The target is a C-type lysozyme inhibitor domain-containing protein from Phormidesmis priestleyi.

Target sequence, possibly one domain of the protein: MFCLHLCHENTCSQGKAFVATFTQDKAKVTLLDTRQVLRMRQVRSGSGIQYVNAGYHLFSKGKEARIEINNKPAYENCVTP

Starting nanobody, numbered sequentially along the chain: QVQLQESGGGLVQPGGSLRLSCSASGSSDRILLVGWYRQALGKQRELVANITLSDLFKYIDSVKGRFTISRDNAKNMVYLQMNSLKPEDTAVYFCNALAINLTGDGDDKEYWGQGTQVTVSS

Backbone model:
């Protein structure tokens, strides 16, 4: 039933969560609280991996992540199990 | 494609309990979250509870402490245990699933069951 082997859920502050899947230099992000899908491209970063789509920025480092919307925090303290 | 089937609805007295089941069949190993929704006569369908693949749970305020969503992955089942039922819980209850499309350009898909009637009446 659940996508347990192919999907990585990121659990965030305030009961928010998203699932990200990665191919080459792209990420598909499904925001579980809104069901919105973001199709993002990787950009180079000195301190981690960043993906962008318009005003959305996904910052990923190890098992930690966060998402900004229009340069403001939106999904914070996100971790994958 | 995913098919959802609800069961466990029925007639119960106030204060009683029911357990709803949602079974998934077909290509169901891509589910990100399952939700229970309900629709009372003359009202819009509303969320009741959600469960994600990492067991993050959400409930609307009116059912907190009375309803519990859970899952059994081996049986491809999601449950809604409903305790301390009240007449205002009377509705058709629907199972809903959001499935991810793992291809790069494909859209995620939403699936609905046919619904099961829950009636709480003396």
């Amino acid at each position: 039933m659940f996508c347990l082997h192919l999907c990585h859920e990121n659990t965030c502050s305030q009961g928010k969560a998203f699932v990200a899947t990665f191919t080459q230099d792209k990420a598909k992000v499904t925001l579980l609280d809104t069901r919105q899908v973001l199709r993002m491209r990787q950009v180079r970063s000195g301190s981690g991996i960043q993906y962008v789509n318009a005003g959305y920025h996904l910052f990923s480092k190890g098992k930690e992540a966060r998402i900004e919307i229009n340069n403001k925090p939106a999904y914070e303290n996100c971790v994958t199990p | 494609q995913v098919q959802l089937q609800e069961s466990g609805g029925g007639l119960v007295q106030p204060g009683g309990s029911l357990r709803l089941s949602c079974s998934a069949s077909g290509s169901s190993d891509r589910i990100l979250l399952v939700g229970w929704y309900r629709q009372a006569l003359g009202k819009q369908r509303e969320l009741v509870a959600n469960i994600t693949l990492s067991d993050l749970f959400k409930y609307i305020d009116s059912v907190k402490g009375r309803f519990t969503i859970s899952r059994d992955n081996a049986k491809n089942m999601v449950y809604l245990q409903m305790n301390s039922l009240k007449p205002e819980d009377t509705a058709v209850y629907f199972c809903n699933a959001l499935a991810i499309n793992l291809t790069g350009d494909g859209d995620d898909k939403e699936y609905w069951g046919q619904g099961t009637q829950v009636t709480v009446s003396s």

Every structure here is computed, and every reported effect rests on a prediction model's score for the interface, with nothing measured.

## Design 1: L53V

What happens when L53V shortens a side chain in the binder's CDR2? The change is predicted to be harmless but no help, so the starting nanobody remains the reference, the best design so far. Valine keeps leucine's contacts with target F2 and E9 and adds target C3. The smaller hydrophobic group seems able to do much the same job.

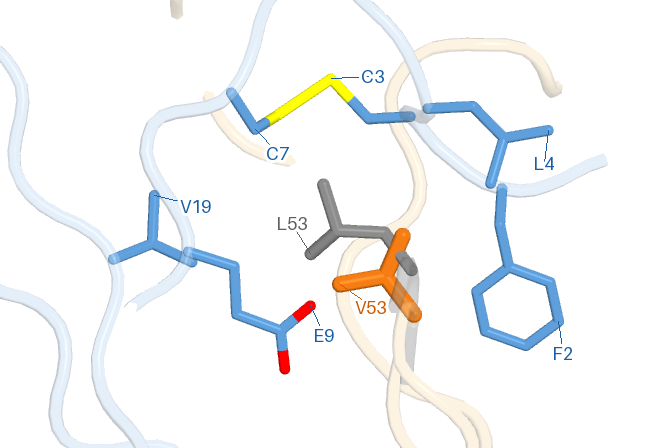
L53V near target F2, C3 and E9, with the old side chain gray, the new one orange and target residues blue. Dashes in these pictures mark polar contacts in a single prediction; the text follows the consensus of the predictions, so the two can differ.

## Design 2: D108V

How does the binder fare when D108V removes a charge from CDR3? It becomes a better predicted binder, and the new reference. Aspartate forms a salt bridge with target K28 and a hydrogen bond with target T30; valine gives up both to rest against target V37. Polar contacts must repay the cost of shedding water, so a nonpolar contact may be the better bargain here.

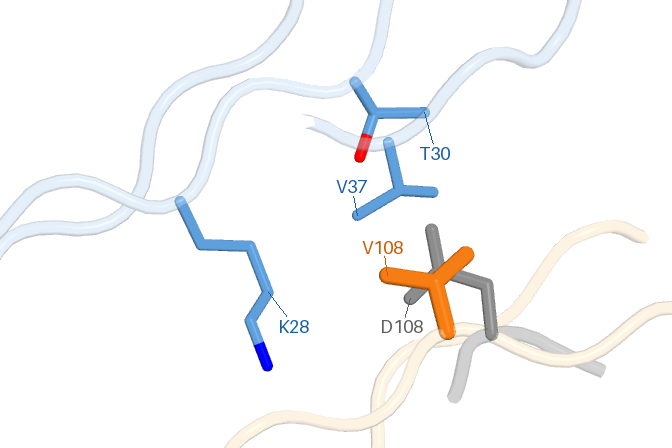
D108V with target K28, T30 and V37.

## Design 3: L32I and D107E

Do two conservative changes, L32I in CDR1 and D107E in CDR3, make a difference? Together they are predicted to be harmful, and the reference stands. Isoleucine stays against target T30 but trades target C3 and C7 for target V19 and L32. The longer glutamate keeps the salt bridge to target R39 and adds one to target K28.

However, the binder shifts, and its V2 and R30 lose contact with target M1. These losses may outweigh the extra salt bridge.

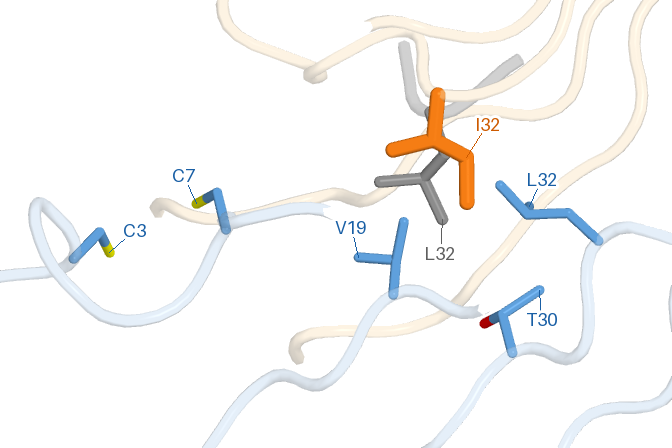
L32I among target C3, C7, V19, T30 and L32.

## Design 4: L32I and S54L

What if L32I is paired with S54L in CDR2? This design is superior by the score, and both changes enter the reference. Isoleucine again leaves the target cysteines, lying against target V19 and T30. Leucine loses serine's side-chain hydrogen bond to target E9, but keeps the backbone one and reaches target T11 and P81.

The contrast with the previous design suggests that the partner change matters, perhaps through leucine's broader packing, though neither change is tested alone.

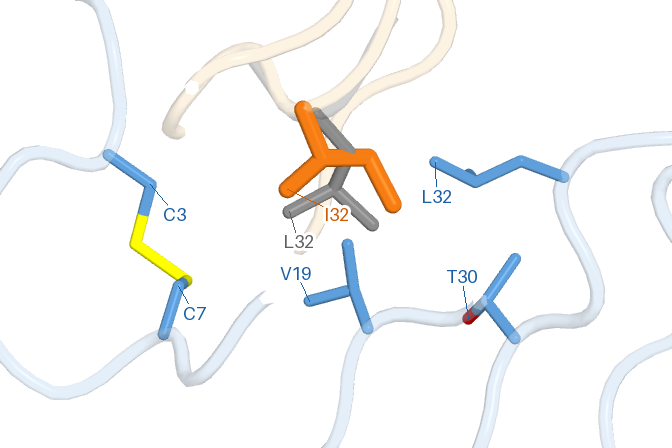
L32I beside target C3, C7, V19 and T30.

## Design 5: R30I

How does R30I, a switch from charged to hydrophobic in CDR1, turn out? It gives a much poorer predicted binder and is dropped. Arginine lies along target M1, F2 and C3, whereas isoleucine reaches only C3. The neighboring binder residue I31 also loses its backbone hydrogen bond to target C3. Arginine's long side chain offers packing surface as well as charge, and may help hold the target's N-terminus against the loop.

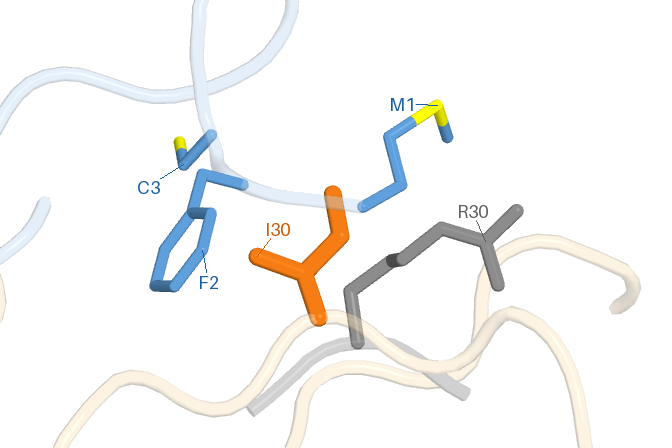
R30I with target M1, F2 and C3.

## Design 6: N50P and T52K

What do N50P and T52K do to CDR2? They are predicted to be very harmful, and neither is kept. In the reference, binder N50 only grazes target R35, while T52 hydrogen bonds to target E9 and sits against target L32.

The altered binder cannot be placed with confidence, so its contacts are unknown. Proline could distort the backbone, or lysine could be too long for the site despite the acid nearby.

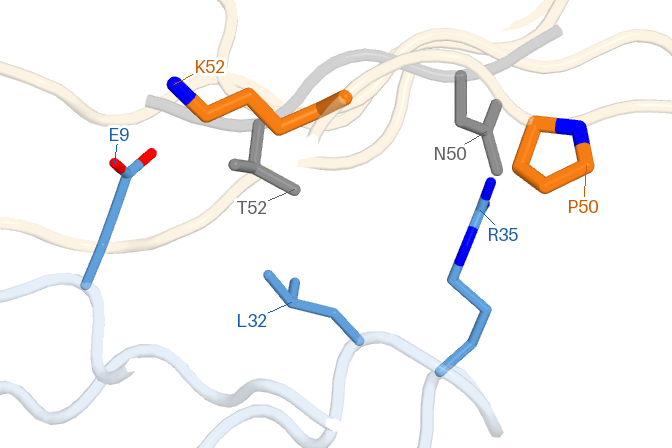
T52K and N50P with target E9, L32 and R35.

## Design 7: D29F and R30I

Does R30I behave differently with D29F beside it in CDR1? The pair is far inferior by the score and is discarded. Aspartate's faint contact with target M1 gives way to a phenylalanine with no lasting partner. Isoleucine meets target F2, C3 and L4 but misses M1, and binder V2 and I31 lose that residue too. A looser hold on the target's N-terminus is again a plausible cause.

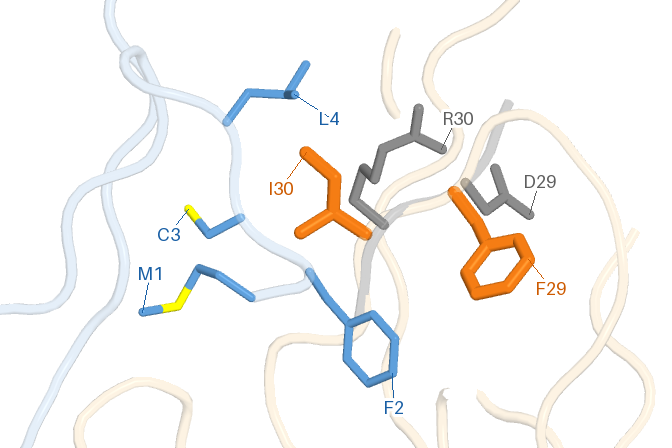
R30I and D29F near target M1, F2, C3 and L4.

## Design 8: I32V and L56D

What follows from trimming CDR1 with I32V while adding a charge to CDR2 with L56D? The result is a far poorer predicted binder, so the reference holds. Valine contacts target L32 in place of target V19 and T30. Binder L56 only skims target E9, G15, K16 and A17, and its replacement settles against target T11.

The whole binder moves, its R30 coming away from target M1 and F2. Reduced packing or an acid too near target E9 could be responsible.

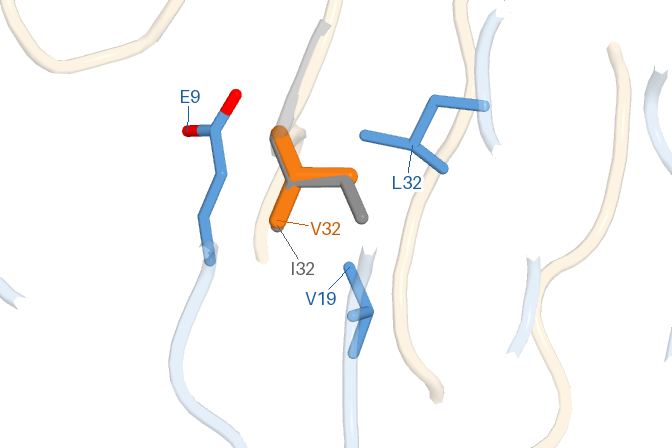
I32V with target E9, V19 and L32, the old binder laid onto the new pose.

## Design 9: T52A and D105E

How do T52A in CDR2 and D105E in CDR3 compare with the reference? They are predicted to be strongly harmful and are left behind. Alanine lacks the hydroxyl that bonds to target E9, and retains little contact with target E9 or L32. Glutamate loses the backbone hydrogen bond to target K28 and merely brushes target R39.

CDR3 makes other backbone bonds to those two basic residues, which casts suspicion on T52A without isolating it.

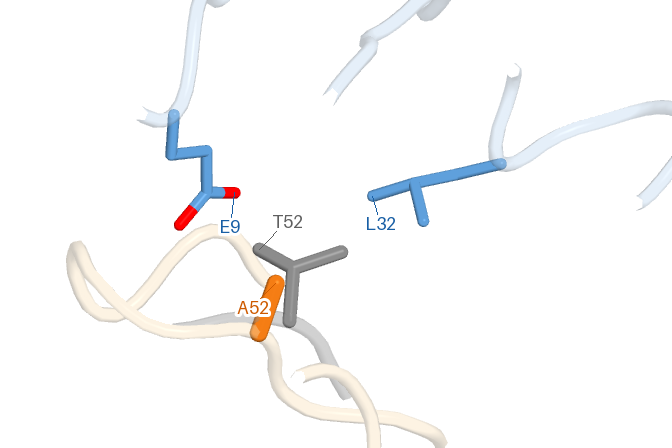
T52A beside target E9 and L32.

## Design 10: L98V and L102Q

What comes of replacing two CDR3 leucines through L98V and L102Q? The design is inferior by the score and is not kept. Valine lies against target R35, as leucine does. Position 102 exchanges glancing contacts with target C3, H5, C7 and T21 for an equally faint one with target L6. The contacts do not clearly explain the decline.

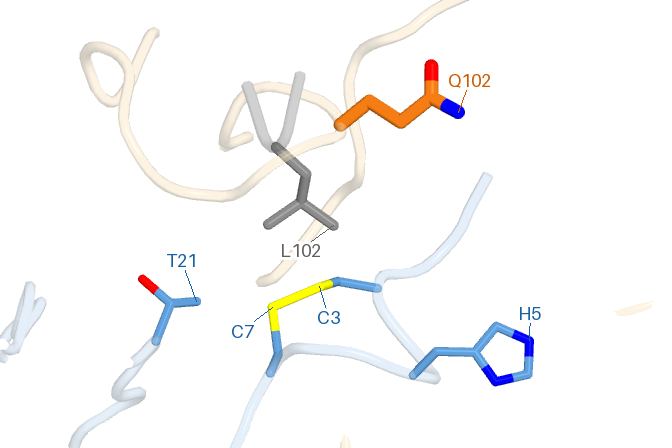
L102Q near target C3, H5, C7 and T21.

## Design 11: D29Y and R30L

Where does another aromatic and aliphatic pairing in CDR1, D29Y with R30L, lead? It leads to a much poorer predicted binder, leaving the reference in place. Tyrosine finds no stable contact, and leucine abandons target M1, F2 and C3, only grazing target C7. Binder I31 loses both its packing and its backbone bond with target M1. Hydrophobicity alone appears insufficient to hold this segment.

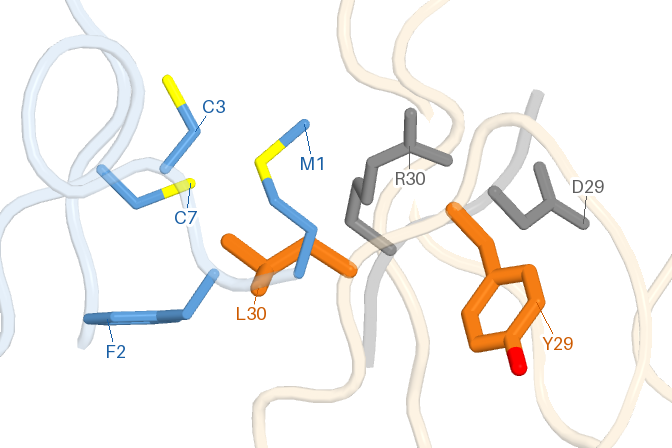
R30L and D29Y with target M1, F2, C3 and C7.

## Design 12: R30W and K58V

What about R30W in CDR1 together with K58V in CDR2? The pair is predicted to be harmless, but brings no gain and is not adopted. Tryptophan keeps contact with target M1 and C3, while neither residue at binder position 58 engages the target steadily here. A large ring may supply some of arginine's packing surface, suggesting that reach matters more than charge at position 30.

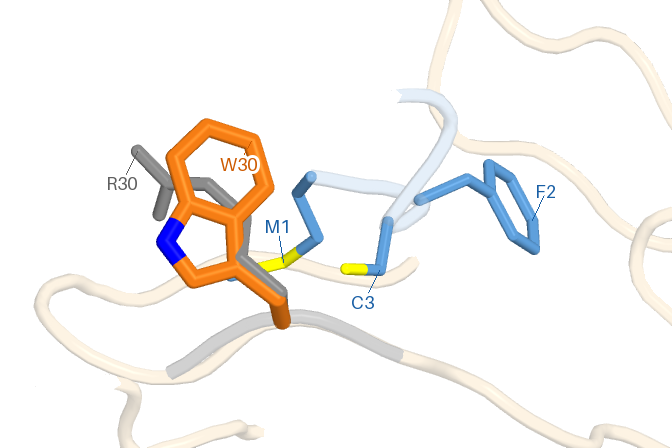
R30W beside target M1, F2 and C3.

## Design 13: L53M and G106F

What is the effect of L53M in CDR2 combined with G106F in CDR3? The changes are predicted to be helpful, and both join the reference. Flexible methionine retains the packing with target F2 and C3 and the backbone bond to target E9, while adding packing against target C7, E9 and V19. Where glycine scarcely meets target K28 and R39, phenylalanine lies against target T21 and T23.

Both changes cover more of the target, so either or both could account for the gain.

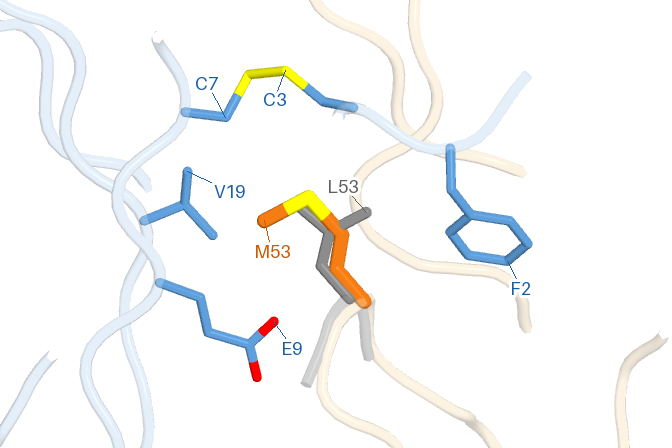
L53M among target F2, C3, C7, E9 and V19.

## Design 14: R30I and L54A

How does this reference respond to R30I in CDR1 and L54A in CDR2? The design is inferior by the score, and both changes are dropped. Isoleucine has only a faint contact with target C7, and binder I31 loses its hold on target M1 and F2. Alanine preserves the backbone bond to target E9 but falls short of target P81. Since R30I is already suspect, any cost of L54A remains uncertain.

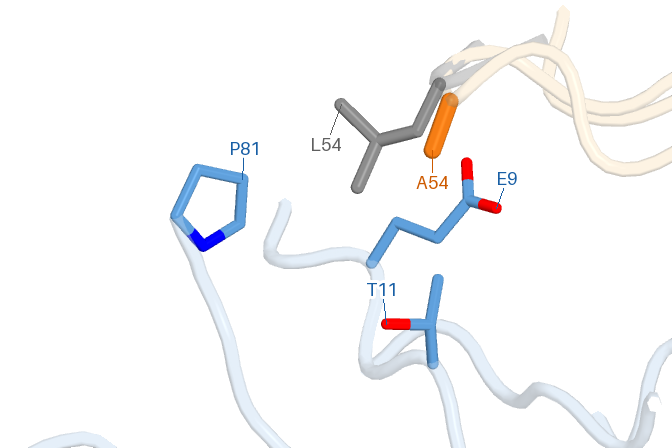
L54A with target E9, T11 and P81.

## Design 15: R30I and M53F

And if R30I comes with M53F in CDR2? This is a far poorer predicted binder than the reference, which stays. Isoleucine keeps only target C3, and binder I31 again parts from target M1 and F2. Phenylalanine holds target F2 and C3 and the backbone bond to target E9, but loses methionine's packing with target C7, E9 and V19. A rigid ring may follow this surface less well than a flexible chain.

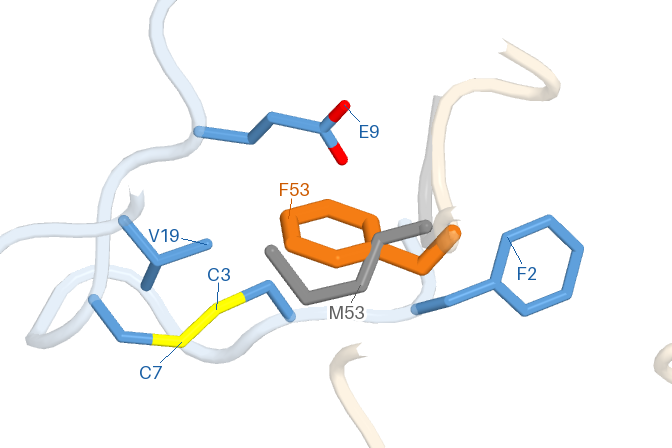
M53F near target F2, C3, C7, E9 and V19.

## Design 16: R30I

What does R30I do alone in the current reference? It is predicted to be harmful and is set aside. Isoleucine touches target F2 and C3 but not M1, and binder I31 loses its backbone bond to target C3, as in design 5. The decline is smaller than in design 15, hinting that M53F carries a cost of its own.

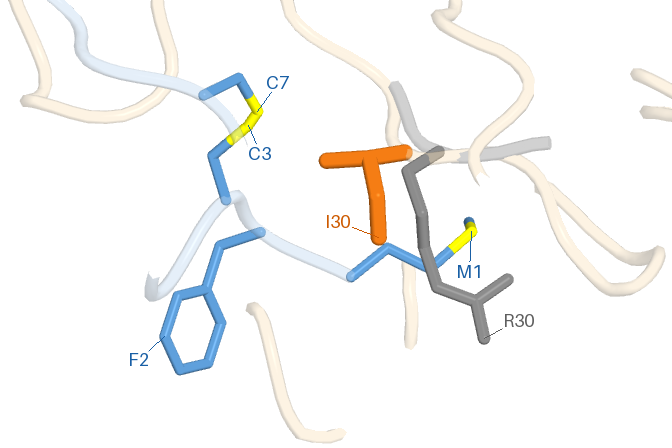
R30I with target M1, F2, C3 and C7.

## Design 17: I31R and F106L

How do I31R in CDR1 and F106L in CDR3 play out? The pair is inferior by the score and is not carried forward. Isoleucine packs against target M1 and F2 and pairs its backbone with target M1 and C3; arginine sustains none of this. Leucine only brushes target T21, T23 and K28, lacking phenylalanine's fuller contact. Either loss could matter, and the first shows that backbone bonds can vanish when only side chains are changed.

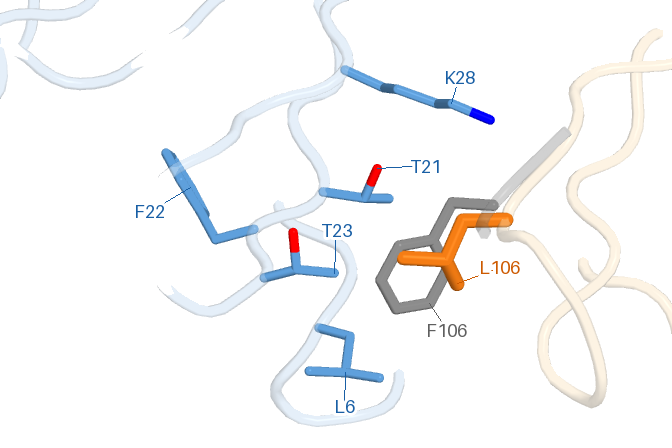
F106L near target T21, T23 and K28.

## Design 18: R30K and E110R

What happens when R30K preserves a charge in CDR1 and E110R reverses one in CDR3? The combination is predicted to be very harmful, so the reference is unchanged. Lysine contacts target C3 but lets go of target M1 and F2. At binder position 110, the salt bridge with target R35 is replaced by a hydrogen bond to its backbone, with two positive charges now close together. Repulsion and lost packing may both contribute.

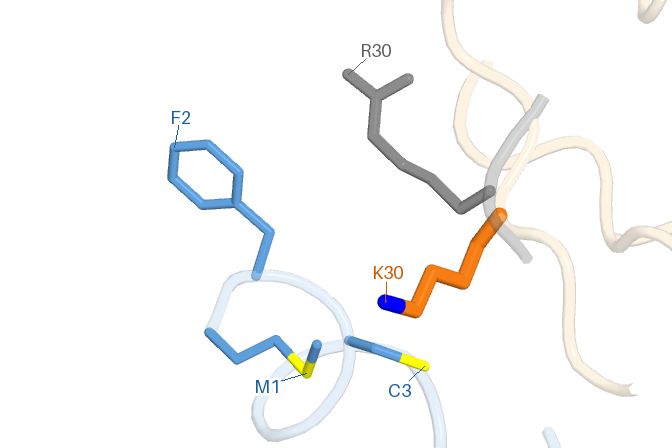
R30K beside target M1, F2 and C3.

## What this target wants

The best design overall is design 13, a far better predicted binder than the start, with a confidently modelled interface. It carries L32I, L53M, S54L, G106F and D108V.

Its sequence: QVQLQESGGGLVQPGGSLRLSCSASGSSDRIILVGWYRQALGKQRELVANITMLDLFKYIDSVKGRFTISRDNAKNMVYLQMNSLKPEDTAVYFCNALAINLTGDFDVKEYWGQGTQVTVSS

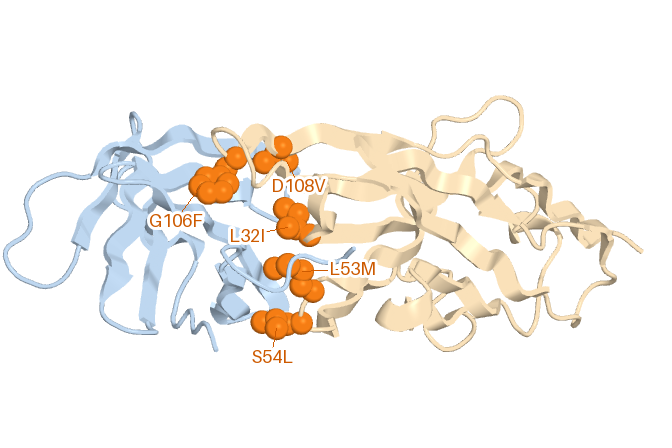
The final complex, with the target pale blue, the binder pale orange and side chains that differ from the start as orange spheres.

The predictions favor a binder that holds the target's N-terminal M1, F2 and C3. Binder I31 supplies backbone pairing and hydrophobic packing, supported by V34 and framework residues V2, R71, N76 and V78. Position 30 appears to need a large, far-reaching side chain: arginine serves, and tryptophan is tolerated in the one pairing tried.

Around target E9, they favor the small hydrogen-bonding T52, flexible M53 and hydrophobic L54 in CDR2. Along the target's strands they favor nonpolar packing, with binder I32 against target V19 and T30, binder F106 against target T21 and T23, and binder V108 against target V37. Of the retained changes, only D108V is shown to be helpful by the score on its own. Target R35 keeps polar partners in binder Y37, N96 and the acidic E110.

The clearest thing to avoid is isoleucine at binder position 30. With less certainty, because the changes come in pairs, the predictions also disfavor leucine or lysine there, arginine at 31, alanine or lysine at 52, phenylalanine at 53, and a positive charge facing target R35.